Designing an antibody Fv against D-tyrosyl-tRNA(Tyr) deacylase

Target, D-tyrosyl-tRNA(Tyr) deacylase from an Oscillospiraceae bacterium: MRLVIQRVLSASISIDGGPKKSMGKGLVVLFASSLDDGIPSDEAISKLASKTAKMRIFNDGDGKMNLSAEQLGLGIMAVPNFTLFAETAKGNRPSFSSSGERQHALDAFARYCEELEKYPLAQFIKGKFGSDMKVELINNGPVTIIVDTRDW

Starting Fv, numbered sequentially along each chain: VH: QVQLEQSGAEVKKPGSSVKVSCKASGPDLDNYFISWVRQAPGQGLEWMGRISLKIGVANYAQKFQGRVTFTADKSTATSYMELRSLKSEDTAVYYCARQVIRPDFRGLDVWGLGTTVTVSS VL: DIVMTQSPLSLPVIPGEPASISCRSSQSLLDGNGNSGLDWYLQKPGQSPQLLIYLASKRFSGVPDRFSGSGSGTDFTLTISRVEAEDVGVYYCLQSFDVESLTFGGGTKLEIK

Modelled complex:
């Protein structure tokens, strides 16, 4: 599983032209899972959700990144983004996985969201796999963190 | 049942400070803060800020930034609100309230009885 | 800061009749779960505020079913289907969309005629 996590002042998403779903301060998380890594265990999903909610990248009173979204009761937006596993080494056209990979990514994202929404968050917003999503955000910093379970 | 017990009424002179306590009793919940809310005579409710009892992290409404300090003692489950450089306009009832934060519930569900602070010459 | 505007400031009512109180926010309070971060409180004379409605429309435990909340986004209404004498007091809306900066409306005083 691979995440791109952005610390935001605000974020919103519209799905298939639907109404905007908004949050204030918190995290925007782009999520992908590759079938090449196999089906993630429940333990790996739970650990990934825990690392997301407890990531200490919000500033404390001294300006140090010591506080988490969980500790501050902030929002999290989780967005499925299979292109995080795009292969880019050959030519200028990225290559992507087949349809079997799509079902795997959908299932992994659903499990990740199910664990993540158990945390004491002000908002939990999730995207819809396979939809046309328009994501707006203000990255605060910037602060952008990549979490890759291949390194575990 | 969570209950919030506040310290007693205080009379203060302009330029001094006041420290009000709020002791929480009942089950310890990891997902809540203590909010401080004041109400001047005949006026509405005004949110001052919040503090986590678990980690002692506070944030303040802009109006009170620099004049108010919240502290927390986890061992006694007590929050403290100190307001400095008191003016007559600070005469109010000061409430503490539990702020619960979940996607399915975000509110001030338990309130203290309030602490009357009178600032007069 | 999210500004909350309540109307009316004062609401005289006859017991047994309905009452409605309006609250408007300066920005949308709608989140991704379809909830709006808007609460309603009642402060009875000489008492602390008490929670009535949370997330715009959800009744808090022990609150009579004559109290209901409606609205989404920026416009919200508290409705009392049949006002009782014990309902007198000041009603406040509160936005809880921004958990680091809560904002109350100005209040609505409900009085018996």
């Amino acid at each position: 599983m691979r995440l791109v996590i952005q610390r935001v002042l605000s974020a919103s998403i519209s799905i298939d032209g639907g109404p905007k779903k908004s949050m204030g301060k918190g995290l925007v998380v782009l999520f992908a899972s590759s079938l090449d890594d196999g089906i993630p265990s429940d333990e790996a999903i739970s650990k990934l959700a825990s690392k997301t909610a407890k990531m200490r990248i919000f500033n404390d009173g001294d300006g140090k990144m010591n506080l988490s979204a969980e500790q501050l009761g902030l929002g999290i937006m989780a967005v499925p983004n299979f292109t995080l596993f795009a292969e880019t080494a050959k030519g200028n056209r990225p290559s992507f996985s087949s349809s079997g990979e799509r079902q795997h990514a959908l299932d992994a994202f659903a499990r990740y969201c199910e664990e993540l929404e158990k945390y004491p968050l002000a908002q939990f917003i999730k995207g819809k796999f396979g939809s046309d999503m328009k994501v707006e955000l203000i990255n605060n910093g910037p602060v952008t963190i990549i979490v890759d379970t291949r390194d575990w | 049942q969570v209950q919030l017990e506040q310290s007693g009424a205080e009379v203060k002179k302009p330029g001094s400070s006041v420290k009000v306590s709020c002791k929480a009793s009942g089950p310890d919940l990891d997902n809540y803060f203590i909010s401080w809310v004041r109400q001047a005579p005949g006026q509405g409710l005004e949110w001052m800020g919040r503090i986590s009892l678990k980690i002692g992290v506070a944030n303040y409404a802009q109006k009170f930034q620099g004049r108010v300090t919240f502290t927390a003692d986890k061992s006694t489950a007590t929050s403290y609100m100190e307001l400095r450089s008191l003016k007559s306009e600070d005469t109010a009832v000061y409430y503490c309230a539990r702020q619960v934060i979940r996607p399915d519930f975000r509110g001030l569900d338990v309130w203290g009885l309030g602490t009357t602070v009178t600032v007069s010459s | 800061d999210i500004v909350m505007t309540q109307s009316p400031l004062s609401l005289p009512v006859i017991p047994g009749e309905p009452a409605s109180i309006s609250c408007r926010s300066s920005q949308s309070l709608l989140d991704g779960n379809g909830n709006s971060g808007l609460d309603w409180y009642l402060q009875k004379p000489g008492q602390s505020p008490q929670l009535l409605i949370y997330l715009a429309s959800k009744r808090f435990s022990g609150v009579p079913d004559r109290f209901s909340g409606s609205g989404s986004g920026t416009d919200f209404t508290l409705t009392i289907s049949r006002v009782e004498a014990e309902d007198v007091g000041v009603y406040y809306c509160l936005q809880s969309f921004d958990v680091e900066s809560l904002t109350f409306g100005g209040g609505t005083k409900l009085e018996i005629k």

All structures and binding outcomes here are predictions, with no measurements behind them.

Design 1. As a result of VH I101H, predicted affinity falls sharply. In the starting Fv, our first parent, this CDR-H3 isoleucine rests against target G73 and A122. With histidine, the complex cannot be modeled reliably. Glycine and alanine offer mostly backbone and a small nonpolar surface, which probably suit an aliphatic side chain better than a polar ring. The parent stays.

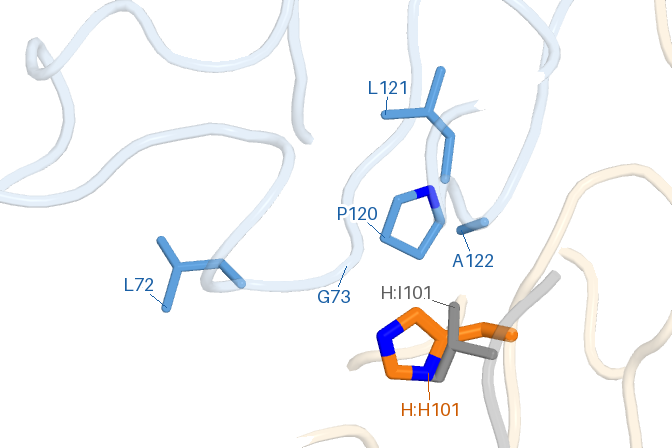
VH I101H beside target G73 and A122, with the old side chain in gray, the new one in orange and target residues in blue. Throughout, dashed lines are the polar contacts of just the one model drawn; some don't hold up in repeat predictions, and the text doesn't count them.

Design 2. Modeling suggests that, upon VL V99I, the Fv loses much of its affinity. The CDR-L3 valine touches target A122, and isoleucine reaches G73 as well. Its neighbors, however, suffer: VL F97 loses its contact with target M23 and its backbone hydrogen bond to Q123, while VL E100 leaves target L74. Even this conservative swap appears to shift the loop, and it is dropped.

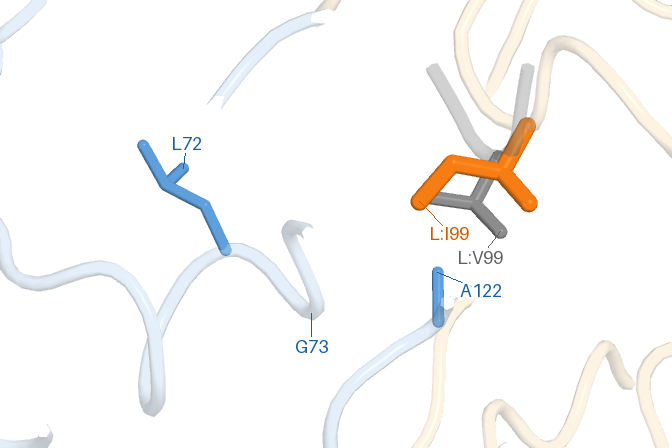
VL V99I with target L72, G73 and A122.

Design 3. With VH P103L, predicted binding improves. Proline in this CDR-H3 position touches only target L121. Leucine keeps that contact and extends to E117 on a helix and to Q123 and F124 on a strand. The longer nonpolar side chain probably buries surface that proline leaves uncovered. This design becomes the parent.

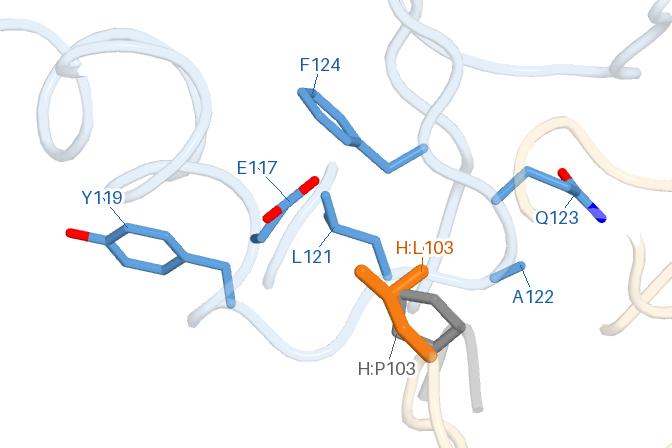
VH P103L with target E117, L121, Q123 and F124.

Design 4. The VL F97E variant's affinity is estimated to be lower than the parent's. The CDR-L3 phenylalanine lies across target S22, M23 and Q123, and its backbone hydrogen-bonds to Q123. Glutamate offers a hydrogen bond to Q123 but gives up the packing, while VL G32 gains a backbone bond with target S22. These polar contacts seemingly cannot replace a ring lying against the strands, so F97 stays.

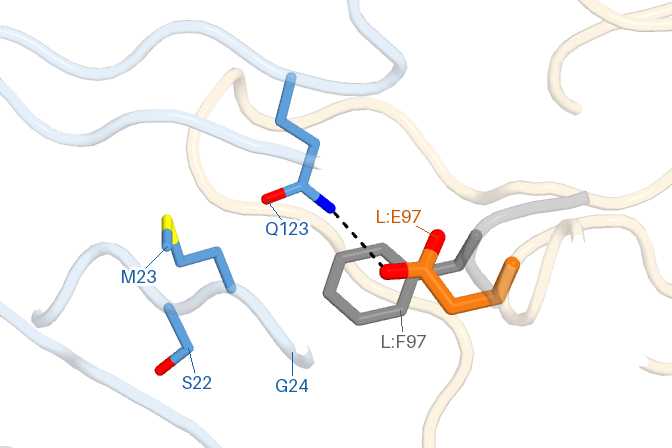
VL F97E with target S22, M23, G24 and Q123.

Design 5. VL D31E seemingly has higher predicted affinity than the parent. Aspartate in CDR-L1 simply touches target Q123. Glutamate, with the same charge and one more methylene, also hydrogen-bonds to it, and neighboring VL L30 gains a backbone-to-backbone bond with target S22. Either the extra reach or a better-seated loop could explain the gain. The parent now carries VH P103L + VL D31E.

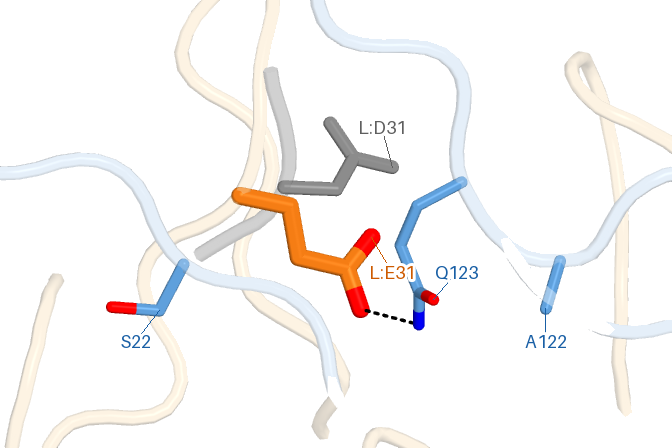
VL D31E with target S22, A122 and Q123.

Design 6. As a result of VH S52N + L103P, computed affinity decreases. VH S52 in CDR-H2 has no lasting contact, whereas asparagine bonds to the backbone of target Q71, and VH N31 gains a bond to that of E70. Restoring proline, though, shrinks the footprint of VH 103 to target L121. Design 3 makes this the likely cause, and the new bonds apparently do not compensate. Neither swap is kept.

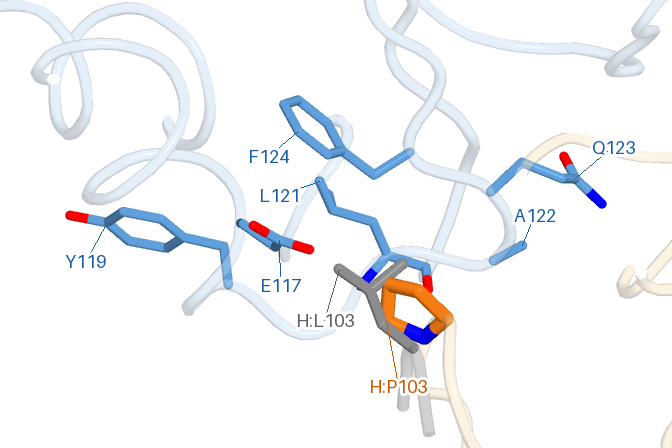
VH L103P with target E117, L121, Q123 and F124.

Design 7. Modeling suggests that, upon VL E31V, the Fv roughly retains its affinity. Valine still touches target Q123, but the hydrogen bond to it disappears, as does the bond between VL L30 and target S22. In exchange, VL V31 pairs its backbone with target F124, VH R106 bonds to the backbone of L121, and VL F97 contacts Q123. Glutamate's bond therefore looks replaceable when other contacts form. Without a gain, the parent stays.

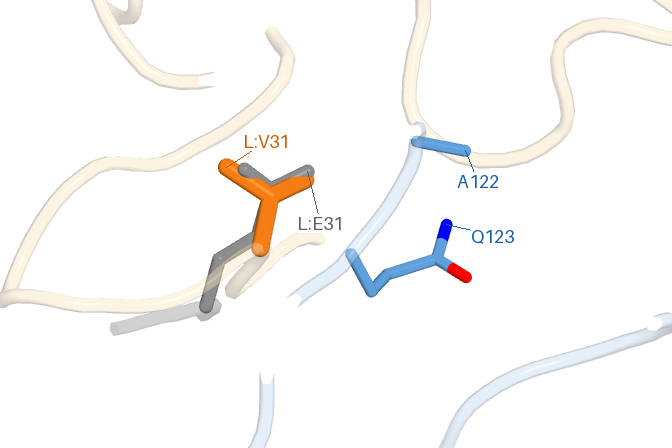
VL E31V with target A122 and Q123, the old binder laid onto the new pose.

Design 8. With VH R50K + VL F97Y, predicted binding weakens greatly. VH R50 in CDR-H2 hydrogen-bonds to the backbone of target L72, which the shorter lysine only grazes. Tyrosine, despite adding just a hydroxyl, sits loosely over target S22 to G24 and Q123, without phenylalanine's backbone bond. The bonds from VL L30 and E31 vanish too. Either swap could be responsible, and both are discarded.

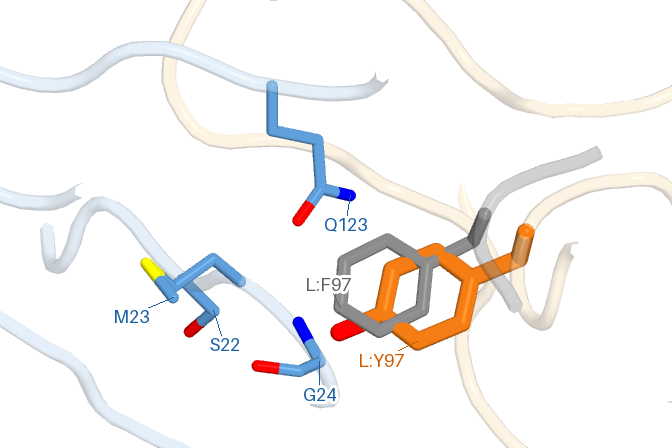
VL F97Y with target S22, M23, G24 and Q123.

Design 9. The VH N31W + L103T variant's affinity is estimated to be close to the parent's. VH N31 in CDR-H1 only brushes target P120, and tryptophan finds no stable partner. Threonine keeps leucine's contact with target E117, trading the rest for hydrogen bonds to the backbone of E117 and Y119, while VH I101 picks up L121. Backbone bonding may thus substitute for some packing here. The parent is unchanged.

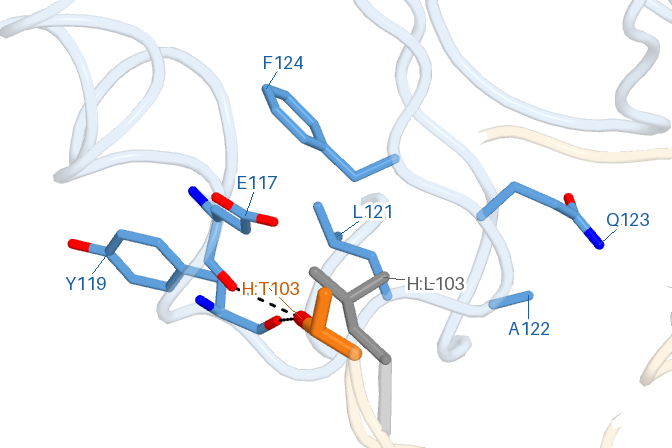
VH L103T with target E117, Y119, L121 and F124.

Design 10. VH R102E + VL E31K appears, in prediction, to bind far more weakly than the parent. Beforehand, VH R102 in CDR-H3 lightly touches target L121, and VL E31 bonds to Q123. Afterward, no dependable pose emerges. Both swaps reverse a charge, which might disturb the loops or their approach to the target, but the contacts cannot identify the cause. Both are dropped.

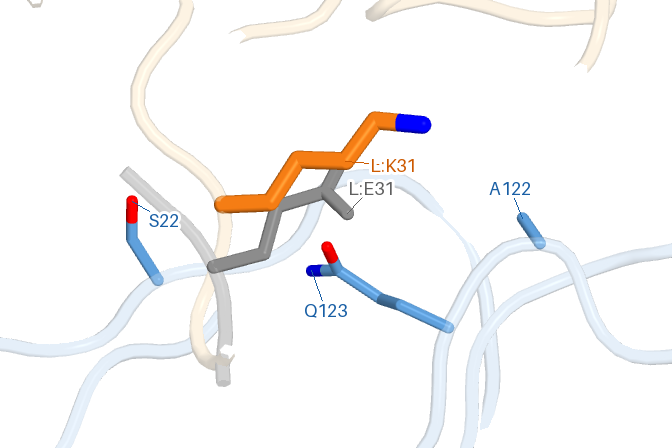
VL E31K with target S22, A122 and Q123.

Design 11. As a result of VH R50Y + VL E31L, modeled affinity drops steeply. Tyrosine loses arginine's bond to the target L72 backbone, and leucine touches Q123 without bonding to it. VL G32 gains a backbone bond to Q123, but VL L30 loses its bond with target S22, and VL F97 leaves S22 and M23. Since valine is tolerated at VL 31, suspicion falls on replacing VH R50, as in design 8, though neither design isolates it. The parent stays.

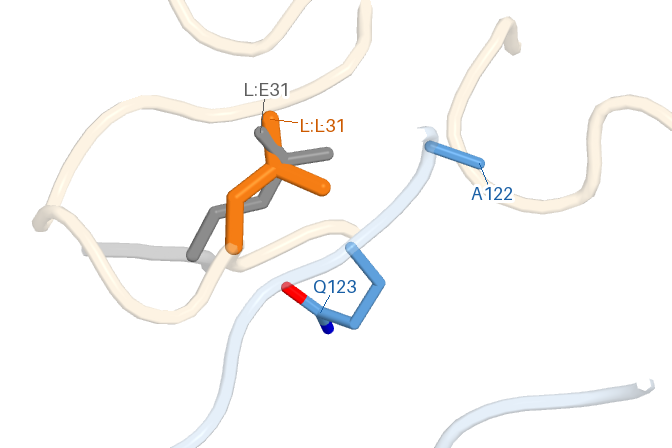
VL E31L with target A122 and Q123, the old binder laid onto the new pose.

Design 12. Modeling suggests that, upon VH R106Y, the Fv suffers a large loss of affinity. This CDR-H3 arginine both lies against target A122 and hydrogen-bonds to its backbone. With tyrosine, the Fv's placement becomes uncertain. A rigid ring probably cannot reproduce the way a flexible arginine delivers hydrogen-bond donors to a backbone carbonyl. R106 is retained.

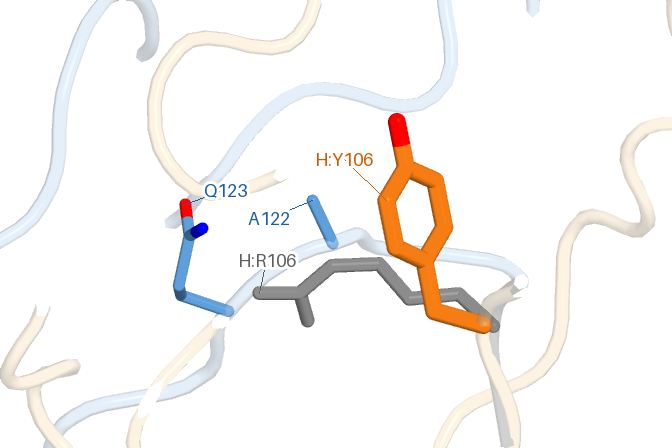
VH R106Y with target A122 and Q123, the variant laid onto the earlier design's pose.

Design 13. With VL L30I + E100P, binding is predicted to weaken severely. Isoleucine loses leucine's backbone pairing with target S22, and VL E31 loses its bond to Q123. Proline removes the CDR-L3 glutamate's salt bridge to target K25 and its contact with L74. Beta-branching and a proline ring both restrict backbone shape, so either loop may be distorted. Neither swap goes forward.

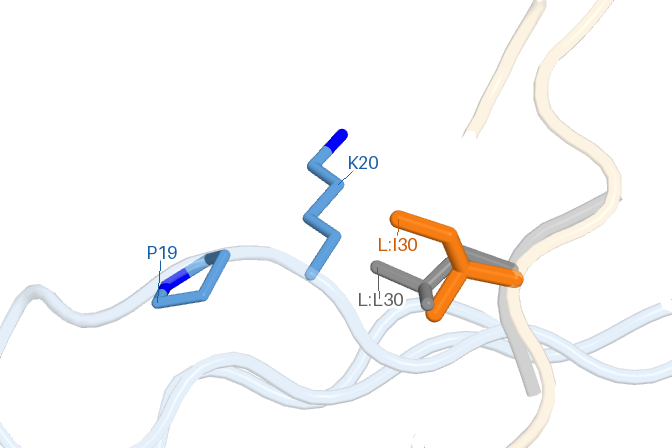
VL L30I with target P19 and K20.

Design 14. The VH L103W + VL G34D variant's affinity is estimated to exceed the parent's. Tryptophan covers target E117, Q123 and F124, as leucine does. It also hydrogen-bonds to the E117 backbone and pairs its own backbone with L121. In CDR-L1, VL G34 has no persistent contact, and aspartate only skims target K21. Tryptophan's mix of packing and bonding is the likelier contributor, though the swaps are not tested separately. Both enter the parent.

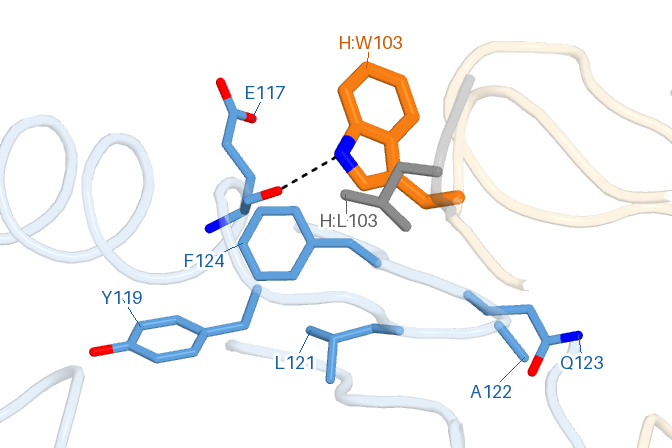
VH L103W with target E117, L121, Q123 and F124.

Design 15. Seemingly, VL F97H + V99Y has about the same predicted affinity as the parent. Histidine keeps the backbone bond to target Q123 and trades packing against S22 and M23 for a bond to S22. Tyrosine spreads from target A122 to G24, K25, L74 and Q123, bonding to the backbone of G24, K25 and G75. Meanwhile, VL E31 loses its Q123 bond, VL E100 leaves L74, and VH V57 moves from target L67 to L72. Gains and losses may cancel, though tyrosine shows that size alone does not explain design 2. The parent stays.

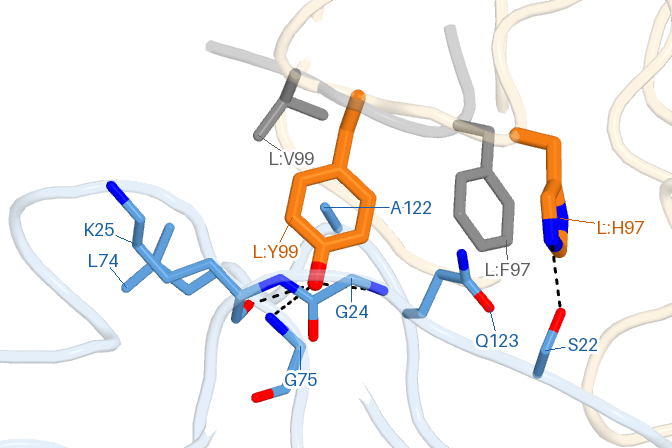
VL F97H + V99Y with target S22, G24, K25, L74, G75, A122 and Q123.

The best overall is design 14. It differs from the start by VH P103W + VL D31E + VL G34D and is predicted to bind far better, with a confidently modeled interface.

Final Fv: VH: QVQLEQSGAEVKKPGSSVKVSCKASGPDLDNYFISWVRQAPGQGLEWMGRISLKIGVANYAQKFQGRVTFTADKSTATSYMELRSLKSEDTAVYYCARQVIRWDFRGLDVWGLGTTVTVSS VL: DIVMTQSPLSLPVIPGEPASISCRSSQSLLEGNDNSGLDWYLQKPGQSPQLLIYLASKRFSGVPDRFSGSGSGTDFTLTISRVEAEDVGVYYCLQSFDVESLTFGGGTKLEIK

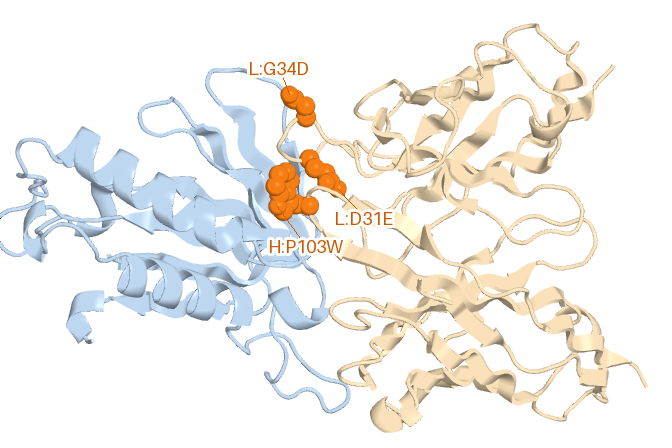
The whole final complex, with the target in pale blue, the binder in pale orange and side chains that differ from the start as orange spheres.

What does this target want from a binder? The predictions favor close packing combined with hydrogen bonds to its backbone. In CDR-H3, that means aliphatic VH I101 against target G73 and A122, VH R106 bonding to A122, and leucine or tryptophan at VH 103, reaching E117, Q123 and F124. Around target L67, Q71 and L72, the favored design keeps nonpolar VH F33, I55 and V57, with VH R50 bonding to the L72 backbone.

Along the target strands, the predictions favor glutamate or valine over aspartate at VL 31, beside Q123, with VL L30 and N33 bonding to the backbone of S22 and F124. They also favor keeping VL F97 over target S22 and M23, V99 against A122 and E100 paired with K25, although histidine and tyrosine together are tolerated at VL 97 and 99.

The models argue against histidine at VH 101, proline at VH 103, tyrosine at VH 106, glutamate at VL 97 and isoleucine at VL 99. Replacing VH R50, reversing the charges at VH 102 and VL 31, and combining VL L30I + E100P also look risky, though that evidence comes only from paired swaps.